Design review of an antibody Fv against a nucleotidyltransferase domain protein

The target was a nucleotidyltransferase domain protein from the Terrabacteria group. Its site was a hydrophobic patch of helix and strand residues, bordered by loops carrying charged side chains.

Target sequence: MKGGVFMVYSISDLKNLIIPIIKKYKAENAILFGSHARNQATSDSDIDLIVIGGNTFDPTDIFAIAEDLYEQSGKKVDVYEINEINENTPLYFSIMKEGIRLE

Starting Fv: VH: EVQLVESGAEVKKPGSSVKVSCKASGGNFSRYEISWVRQAPGQGLEWMGRILIFFGNTRYAQKFQGRVTITADESTSTAYMELSSLRSEDTAVYYCARDNRITESSYMDYWGQGTTVTVSS VL: QSALTQPASVSGSLGQSVTISCTGTSSDVGNLYNVSWYQQHPGKAPNLMIYDTNRASGVSNRFSGSKSGNTASLTISGLQAEDEADYYCSSLTSNLQWVFGGGTKLTVL

Predicted complex (target, then binder):
């Protein structure tokens, strides 16, 4: 049972976990969204993350980022690259409203 | 109150570049979308491009793709537009404006005062 | 791809009403994002008047916007001398490109 060990990460904890890992892969920033950004996460919630890669970032490295985050946190992290997000969708507008930029 | 204040007028030679600044006050600049719109003498309004500051993404009108670069500096709450390879037909007033894109509404609610750029030999 | 079409000029007498039209294709203008209207006096920046059919903050109720099909309309009632200006409609296309109409010069007689 994983919920008791890593109940719900605070935003500060998520920054400390996520920022070093995305920088390892040369990403510029990340945006937290979903239940953690809405302060509605439970112990069973996945962490939803958008990586803002920048010029030197290889977009396929989002898979390595997700693996590293799981190895360090024990929580599943759903990682997306910013160019996967369609600006014409309700998801985009919800991220603009509720998203937390980690840096 | 949101205000956008642009840099001063420029006189440029053909082939050079110009960089116009747009300083914002009164609001959360990191959540702004900033567009650049120009107006040649006696002509209408022409959209050039915009930046989504939160994401760092830009989008340019096809006419200006390859010549225009839009950036932002969050530490100074300033957006920039740089237009390269200037020609006489680039003589215009250049405005910055804050866009709003919400599912059923699209509009530009705050405008800078305009920057006159004159390109002459 | 379509542009927004406005008449080049309209005129009206003091106290009358005028309507300025803005027409585009249904796929780019009327179906995805609504039209907004801007007033521009000589030498000044554009000023937002109407977005969709709503008045921007501080805009007189003499200004109203409407839309039917591919056409948006700006109506100015009770014309006053200071209404003499250029008026632009604008919309955001489905490709996230802003387009402006060619502008309408309103003359108050």
């Amino acid at each position: 049972m994983k919920g008791g060990v890593f109940m719900v990460y605070s935003i500060s904890d998520l920054k400390n976990l996520i920022i070093p890992i995305i920088k390892k892969y040369k990403a510029e920033n990340a945006i937290l969204f979903g239940s953690h950004a809405r302060n509605q996460a439970t112990s069973d919630s996945d962490i939803d993350l958008i990586v803002i890669g920048g010029n030197t970032f290889d977009p396929t490295d989002i898979f390595a980022i997700a693996e590293d985050l799981y190895e360090q946190s024990g929580k599943k992290v759903d990682v997306y690259e910013i160019n996967e997000i369609n600006e014409n969708t309700p998801l985009y507008f919800s991220i603009m409203k509720e998203g937390i930029r980690l840096e | 109150e949101v205000q956008l204040v642009e840099s001063g007028a420029e006189v440029k030679k053909p082939g050079s570049s110009v960089k116009v600044s747009c300083k914002a006050s009164g609001g959360n600049f990191s959540r702004y979308e900033i567009s650049w719109v120009r107006q040649a003498p006696g002509q209408g309004l022409e959209w050039m491009g915009r930046i989504l500051i939160f994401f760092g993404n830009t989008r340019y009108a096809q006419k200006f793709q390859g010549r225009v670069t839009i950036t932002a500096d969050e530490s100074t709450s300033t957006a920039y537009m740089e237009l390269s390879s200037l020609r006489s037909e680039d003589t215009a007033v250049y405005y910055c404006a804050r866009d709003n894109r919400i599912t059923e509404s699209s509009y530009m609610d705050y405008w800078g005062q305009g920057t006159t750029v004159t390109v002459s030999s | 791809q379509s542009a927004l079409t406005q008449p080049a000029s309209v005129s009206g007498s003091l106290g009358q009403s005028v309507t300025i039209s803005c027409t585009g294709t249904s796929s780019d203008v009327g179906n995805l994002y609504n039209v907004s209207w801007y007033q521009q006096h000589p030498g000044k920046a554009p000023n937002l008047m109407i977005y969709d059919t709503n008045r921007a903050s501080g805009v007189s109720n003499r200004f109203s916007g409407s839309k039917s099909g591919n056409t948006a309309s700006l109506t100015i009632s009770g014309l006053q001398a200071e209404d003499e200006a250029d008026y632009y409609c604008s919309s955001l296309t489905s490709n996230l490109q802003w387009v402006f109409g060619g502008g309408t010069k309103l003359t108050v007689l």

All structures and changes in binding described here were predictions, not measurements. Numbering is sequential along each chain, and antibody residues are labelled heavy or light.

At the start, heavy L52, F54 and F55 in CDR-H2 covered target I31, I82, Y92, I95 and M96. Heavy R50, R59 and R101 formed salt bridges with target E87, heavy E74 paired with target R101, and heavy R31 hydrogen-bonded to the target backbone. Each variant was made from the best design so far, called the parent sequence.

Variant 1. Due to heavy F55→Y, the predicted interaction was undermined. The phenylalanine had sat against target I31, I82, Y92, I95 and M96, whereas the tyrosine variant could not be placed reliably. A hydroxyl may have been costly to bury among such nonpolar neighbours. The swap was dropped.

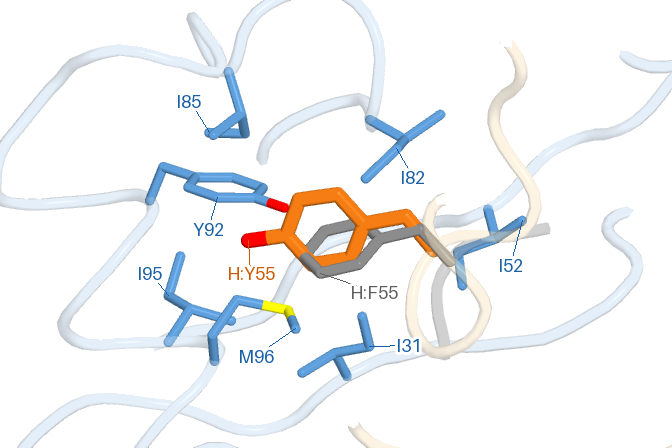
Heavy F55→Y, with the old side chain in gray, the new one in orange, and target residues including I31, I82, Y92, I95 and M96 in blue. Dashes in these pictures mark polar contacts in a single prediction; the description keeps to bonds found in a majority of the models.

Variant 2. In the heavy I102→T variant, predicted recognition of the target was improved over the parent sequence. The CDR-H3 isoleucine had made no lasting contact. Threonine only grazed target F93, but neighbouring heavy T103 now rested on that ring, suggesting that a smaller, more polar residue helped the loop settle. This became the parent sequence.

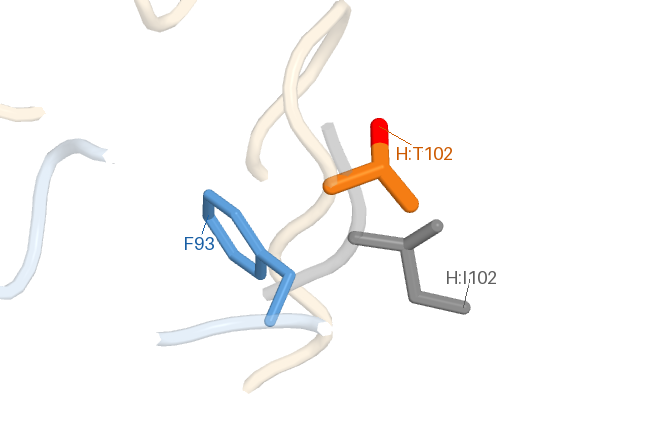
Heavy I102→T beside target F93.

Variant 3. With heavy D99→L and T102→I swapped in, the Fv ended up a weaker predicted binder. Neither new side chain engaged the target. Heavy T103 left target F93, and heavy R101, while gaining contact with that ring, lost hydrogen bonds to target Y92 and the E87 backbone. Undoing the previous gain probably contributed, though the effect of heavy D99→L was not separated. Both were discarded.

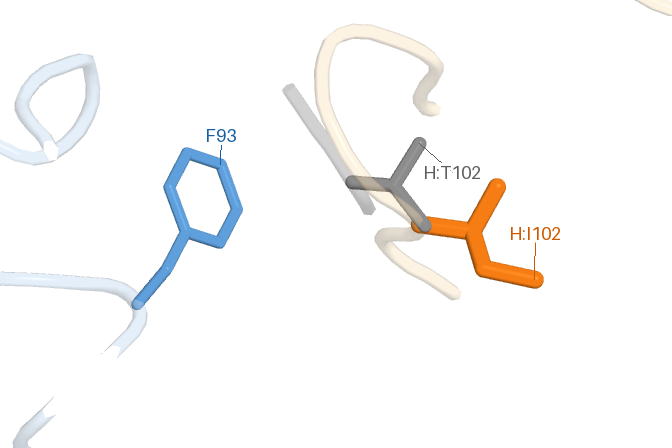
Heavy T102→I beside target F93.

Variant 4. Due to heavy F54→L and R59→E, the modelled interaction was severely undermined. Heavy F54 had lain against target I31, M96, G99 and R101, and heavy R59 had paired with target E87. No dependable binding geometry emerged for the variant. Reduced packing and an acid facing target E87 were both plausible causes, and the parent sequence stood.

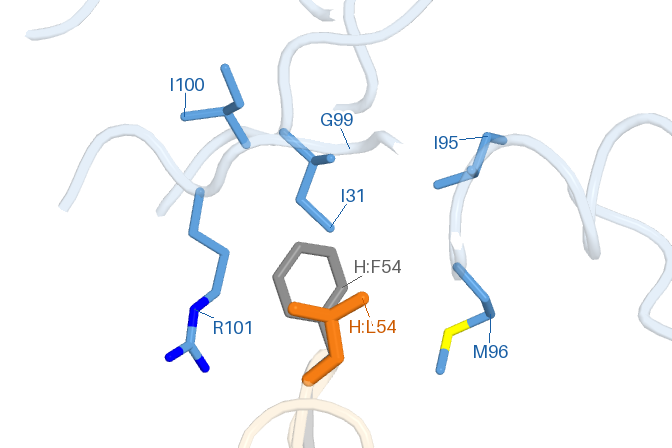
Heavy F54→L, overlaid on the parent sequence's pose, with target I31, M96, G99 and R101.

Variant 5. In the heavy F55→M and T103→E variant, computed recognition was better than in the parent sequence. Methionine held target I82, Y92 and I95 but gave up I31 and M96, while heavy E103 stayed on target F93. Heavy L52 reached target M96, heavy N57 hydrogen-bonded to target E87, and heavy R101 exchanged its bond to target Y92 for contact with F93. A flexible nonpolar side chain may have let its neighbours fit more closely, but neither swap could be credited alone. Both were carried forward.

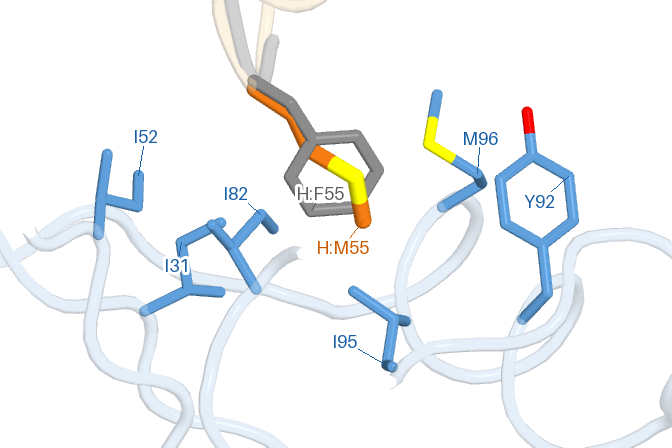
Heavy F55→M among target I31, I82, Y92, I95 and M96.

Variant 6. Swapping in heavy G56→R and N57→T produced a stronger predicted binder. Where glycine had offered no stable contact, arginine formed a salt bridge with target E28, despite lying near the like charge of target R101. Threonine lost the asparagine's hydrogen bond to target E87 and only brushed I82 and E87, while heavy M55 picked up target M96. The new charge pair may have outweighed the lost bond, although the swaps were not separated. Both entered the parent sequence.

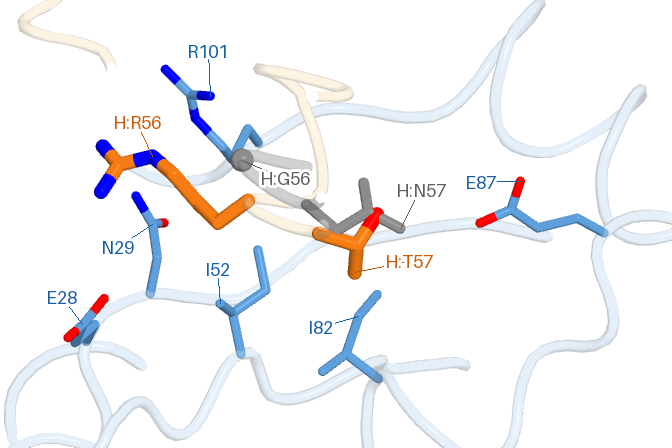
Heavy G56→R and N57→T with target E28, I82, E87 and R101.

Variant 7. After heavy L52→I and S105→T, the predicted interaction was essentially undisturbed. Isoleucine kept the leucine's contacts with target Y92 and M96 and added E87, while heavy position 105 stayed off the interface. Gains and losses elsewhere appeared to cancel, with heavy M55, for example, trading target I95 for I85. Neither swap was kept.

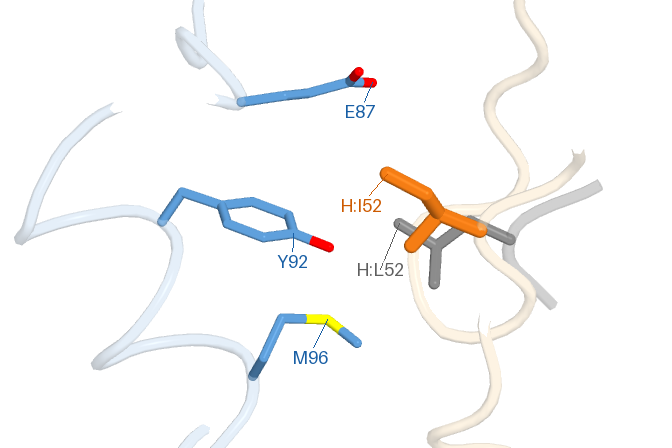
Heavy L52→I with target E87, Y92 and M96.

Variant 8. In the heavy Y32→D and R101→P variant, modelled recognition was poorer than in the parent sequence. Heavy R101 had made a salt bridge with target E87 and hydrogen bonds to its backbone and to target N88. Proline kept only the packing against target F93. Heavy position 32 made no firm contact in either form. The lost polar bonds may have mattered, but an indirect effect of the aspartate was also possible. The pair was rejected.

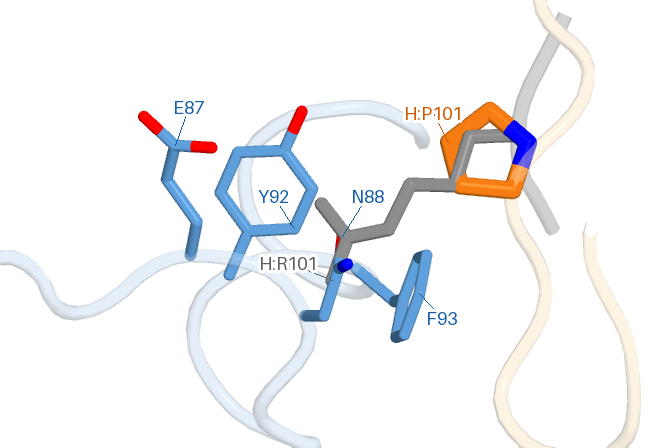
Heavy R101→P with target E87, N88, Y92 and F93.

Variant 9. With heavy L52→I and R101→P swapped in, the Fv was predicted to bind much like the parent sequence, which was retained. Proline again gave up the polar bonds to target E87 and N88, and isoleucine again added packing against E87. The contacts did not explain why so much could be lost at no apparent cost.

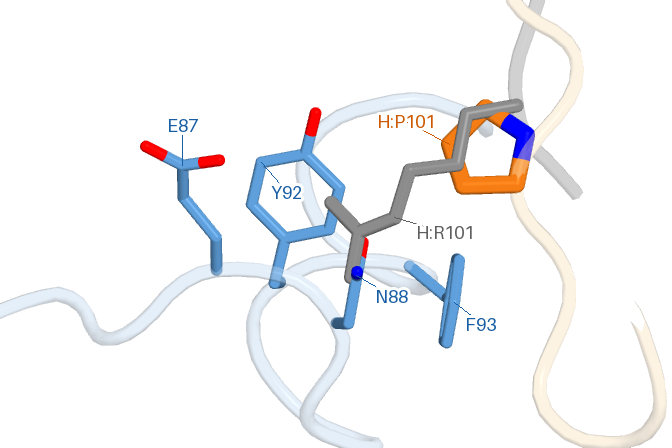
Heavy R101→P near target E87, N88, Y92 and F93.

Variant 10. Heavy L52→I and light Y33→K left the computed interaction about as it was. Isoleucine touched target E87, Y92 and M96, and neither residue at light position 33 in CDR-L1 held the target. Heavy E33 gained target M96 while heavy R101 lost F93, among other shifts that seemed to balance. The parent sequence was unchanged.

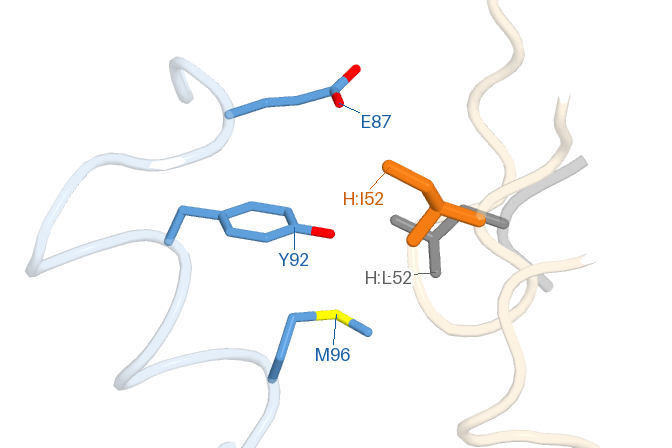
Heavy L52→I beside target E87, Y92 and M96.

Variant 11. In the heavy M55→E variant, predicted recognition was far poorer than in the parent sequence. Glutamate still met target I82 and M96 and hydrogen-bonded to Y92, but no longer packed against Y92 or I95. Heavy L52 also came away from target Y92 and M96. Burying a charge in this hydrophobic patch probably cost much more than a hydrogen bond returned. Methionine stayed.

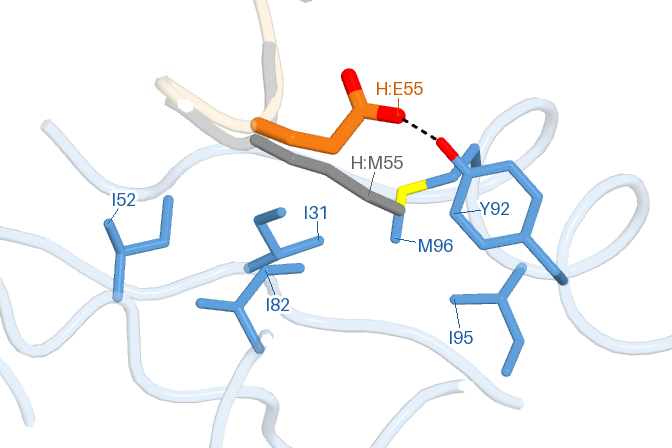
Heavy M55→E among target I82, Y92, I95 and M96.

Variant 12. Swapping in heavy S30→Y and F54→N gave a much weaker predicted binder. Tyrosine packed against target R101, which serine had only skimmed, and bonded to the target G99 backbone. Asparagine, however, made only glancing contacts where the phenylalanine ring had been seated. Loss of that broad nonpolar surface was the likelier cause, and neither swap was adopted.

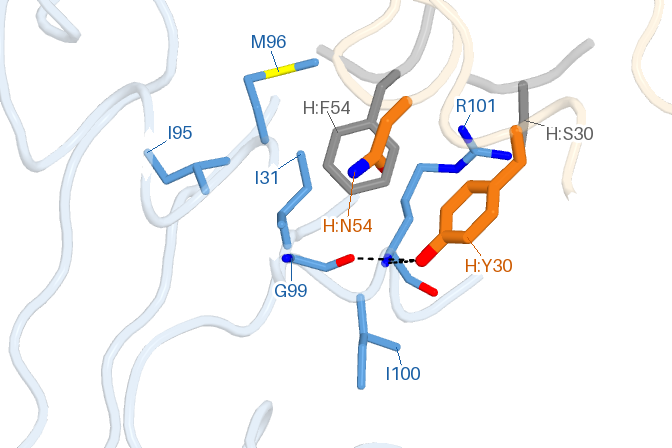
Heavy F54→N and S30→Y with target I31, M96, G99 and R101.

Variant 13. Due to heavy L52→I and T102→R, the modelled interaction was weakened. The new arginine, like threonine, scarcely reached target F93, and heavy R101 shifted from target N88 and F93 toward Y92. Isoleucine made the same contacts as in the neutral variants, so suspicion fell on the bulky, charged residue at heavy position 102. Both swaps were set aside.

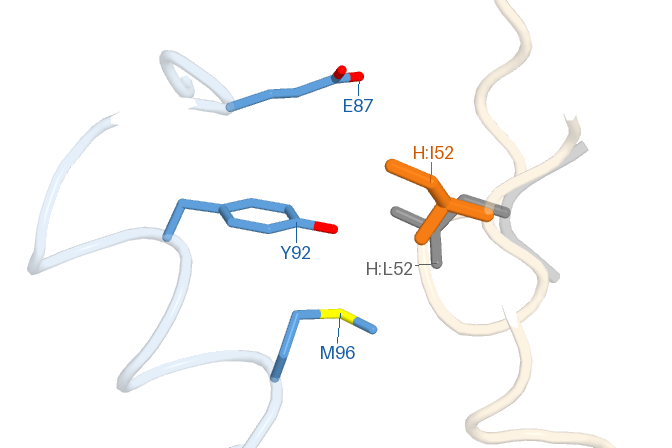
Heavy L52→I near target E87, Y92 and M96.

Variant 14. In the heavy F54→L and E103→T variant, computed recognition fell far below that of the parent sequence. Leucine kept target M96, G99 and the backbone bond to R101, and added I95, but lost the packing against I31 and R101. Heavy L52 also lost target M96. Since heavy position 103 touched target F93 either way, the missing ring seemed the better explanation, though it was not isolated. The pair was dropped.

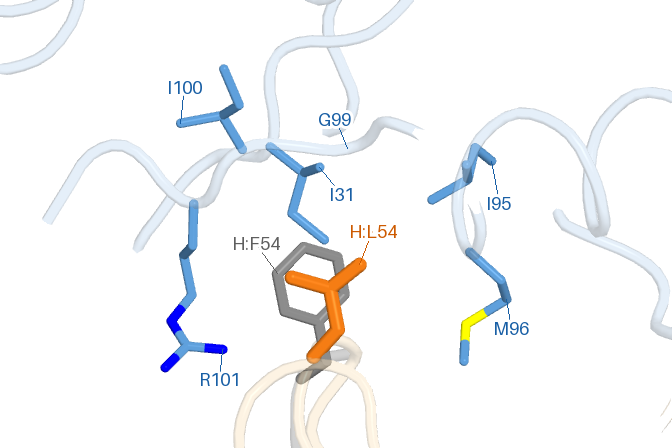
Heavy F54→L with target I31, I95, M96, G99 and R101.

Variant 15. With heavy R101→P swapped in alone, the Fv ended up a far weaker predicted binder. Proline stayed on target F93 but could not replace the arginine's bonds to E87 and N88, and light S94 lost its backbone bond to target N88. Similar losses had cost less in variant 8 and little or nothing in variant 9, so their importance apparently depended on the surrounding sequence. Arginine was retained.

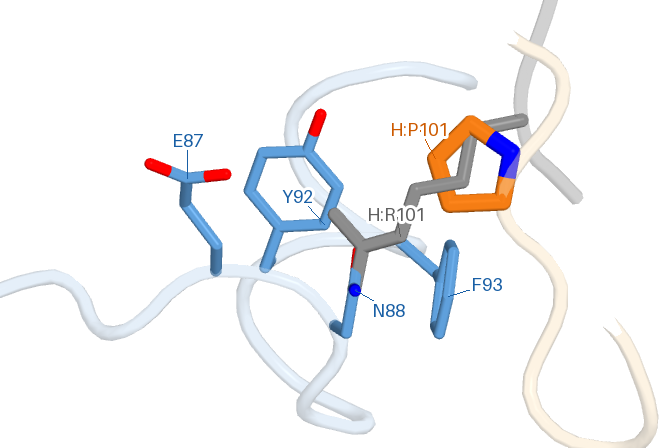
Heavy R101→P beside target E87, N88, Y92 and F93.

Variant 16. With heavy L52→I alone, the predicted interaction was largely undisturbed. Isoleucine added target E87 to the leucine's contacts, and heavy T57 bonded to that glutamate, while heavy I53 lost its backbone bond to target R101. Either branched hydrophobic residue seemed to suit the position, and the parent sequence kept leucine.

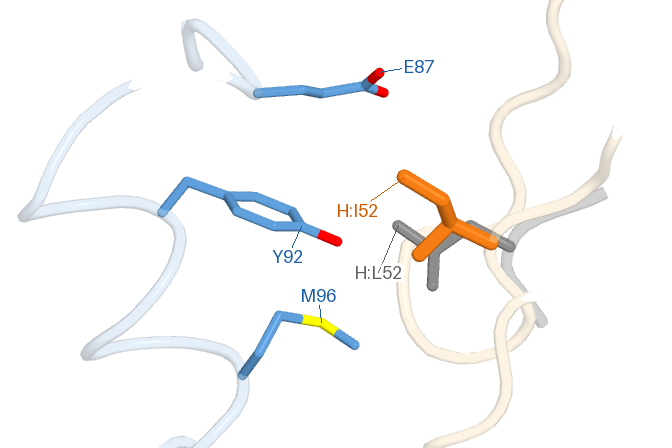
Heavy L52→I alongside target E87, Y92 and M96.

Variant 17. In the heavy R31→Y and R59→M variant, modelled recognition was much poorer than in the parent sequence. Heavy R31 had hydrogen-bonded to the backbone of target M96 and G99, which tyrosine merely brushed. Methionine lost the salt bridge to target E87 and found no replacement. Polar anchors on both sides of the patch were thus removed, and either loss could have driven the decline. Both arginines stayed.

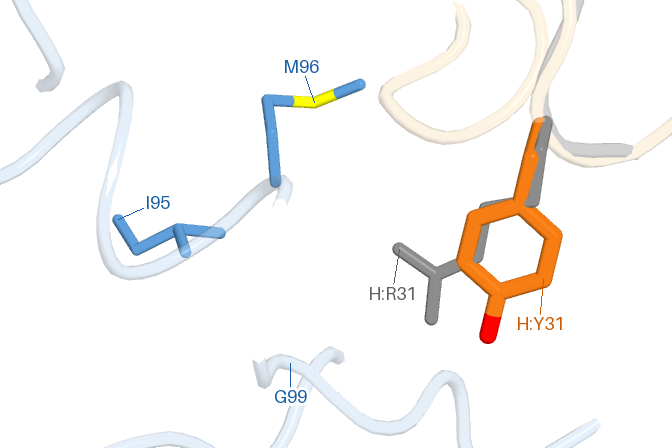
Heavy R31→Y with target I95, M96 and G99.

Variant 18. Swapping in heavy M55→Y and light S94→F left a far weaker predicted binder. Tyrosine kept the methionine's partners, added target I31 and bonded to the Y92 backbone, while light F94 preserved the backbone bond to target N88. However, heavy L52 lost target M96 and heavy R101 lost its bond to N88. As in variant 1, tyrosine may have suited the patch poorly, though the light-chain swap could also have contributed. Neither was kept.

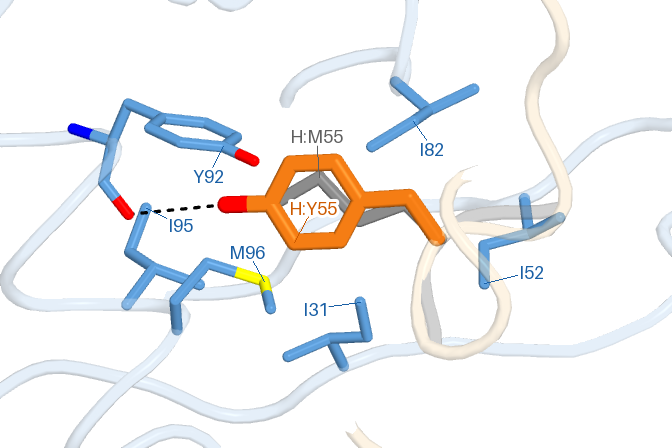
Heavy M55→Y among target I31, I82, Y92, I95 and M96.

The best design was variant 6, which carried heavy F55→M, G56→R, N57→T, I102→T and T103→E with an unchanged light chain. It was predicted to bind far better than the starting Fv, and its interface was modelled with confidence.

Final Fv: VH: EVQLVESGAEVKKPGSSVKVSCKASGGNFSRYEISWVRQAPGQGLEWMGRILIFMRTTRYAQKFQGRVTITADESTSTAYMELSSLRSEDTAVYYCARDNRTEESSYMDYWGQGTTVTVSS VL: QSALTQPASVSGSLGQSVTISCTGTSSDVGNLYNVSWYQQHPGKAPNLMIYDTNRASGVSNRFSGSKSGNTASLTISGLQAEDEADYYCSSLTSNLQWVFGGGTKLTVL

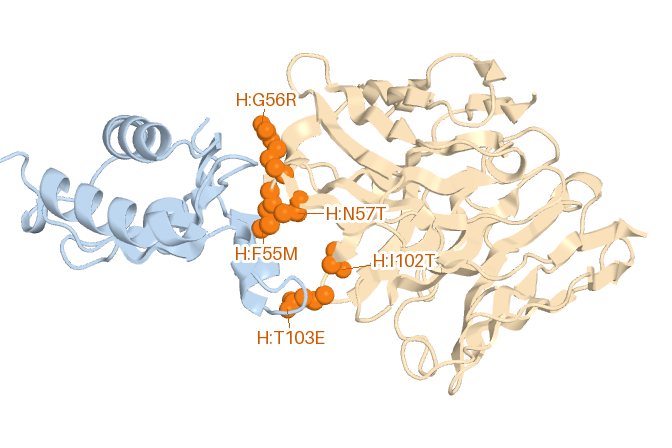
The whole final complex, with the target in pale blue, the Fv in pale orange and the side chains that differ from the start as orange spheres.

Overall, the predictions favored a nonpolar CDR-H2 centre over target I31, I82, Y92, I95 and M96. That meant phenylalanine at heavy 54, methionine at heavy 55, and leucine or isoleucine at heavy 52. Every replacement of heavy F54 fared far worse, although each came with a second swap.

Around that centre, they favored complementary polar groups: heavy R50, R59 and R101 at target E87, heavy R56 at target E28, heavy E74 at target R101, and heavy R31 on the target M96 and G99 backbone. Near target F93, a small polar threonine at heavy 102 did best, with heavy R101 and E103 against the ring. Light S94 and L96 added contacts with target N88 and E87, respectively.

The predictions argued against glutamate or tyrosine at heavy 55, smaller nonaromatic residues at heavy 54, larger residues at heavy 102, and removal of the interface arginines, even though proline at heavy 101 was tolerated once, alongside heavy L52→I. They favored keeping the centre hydrophobic and the rim charges paired over simply adding contacts.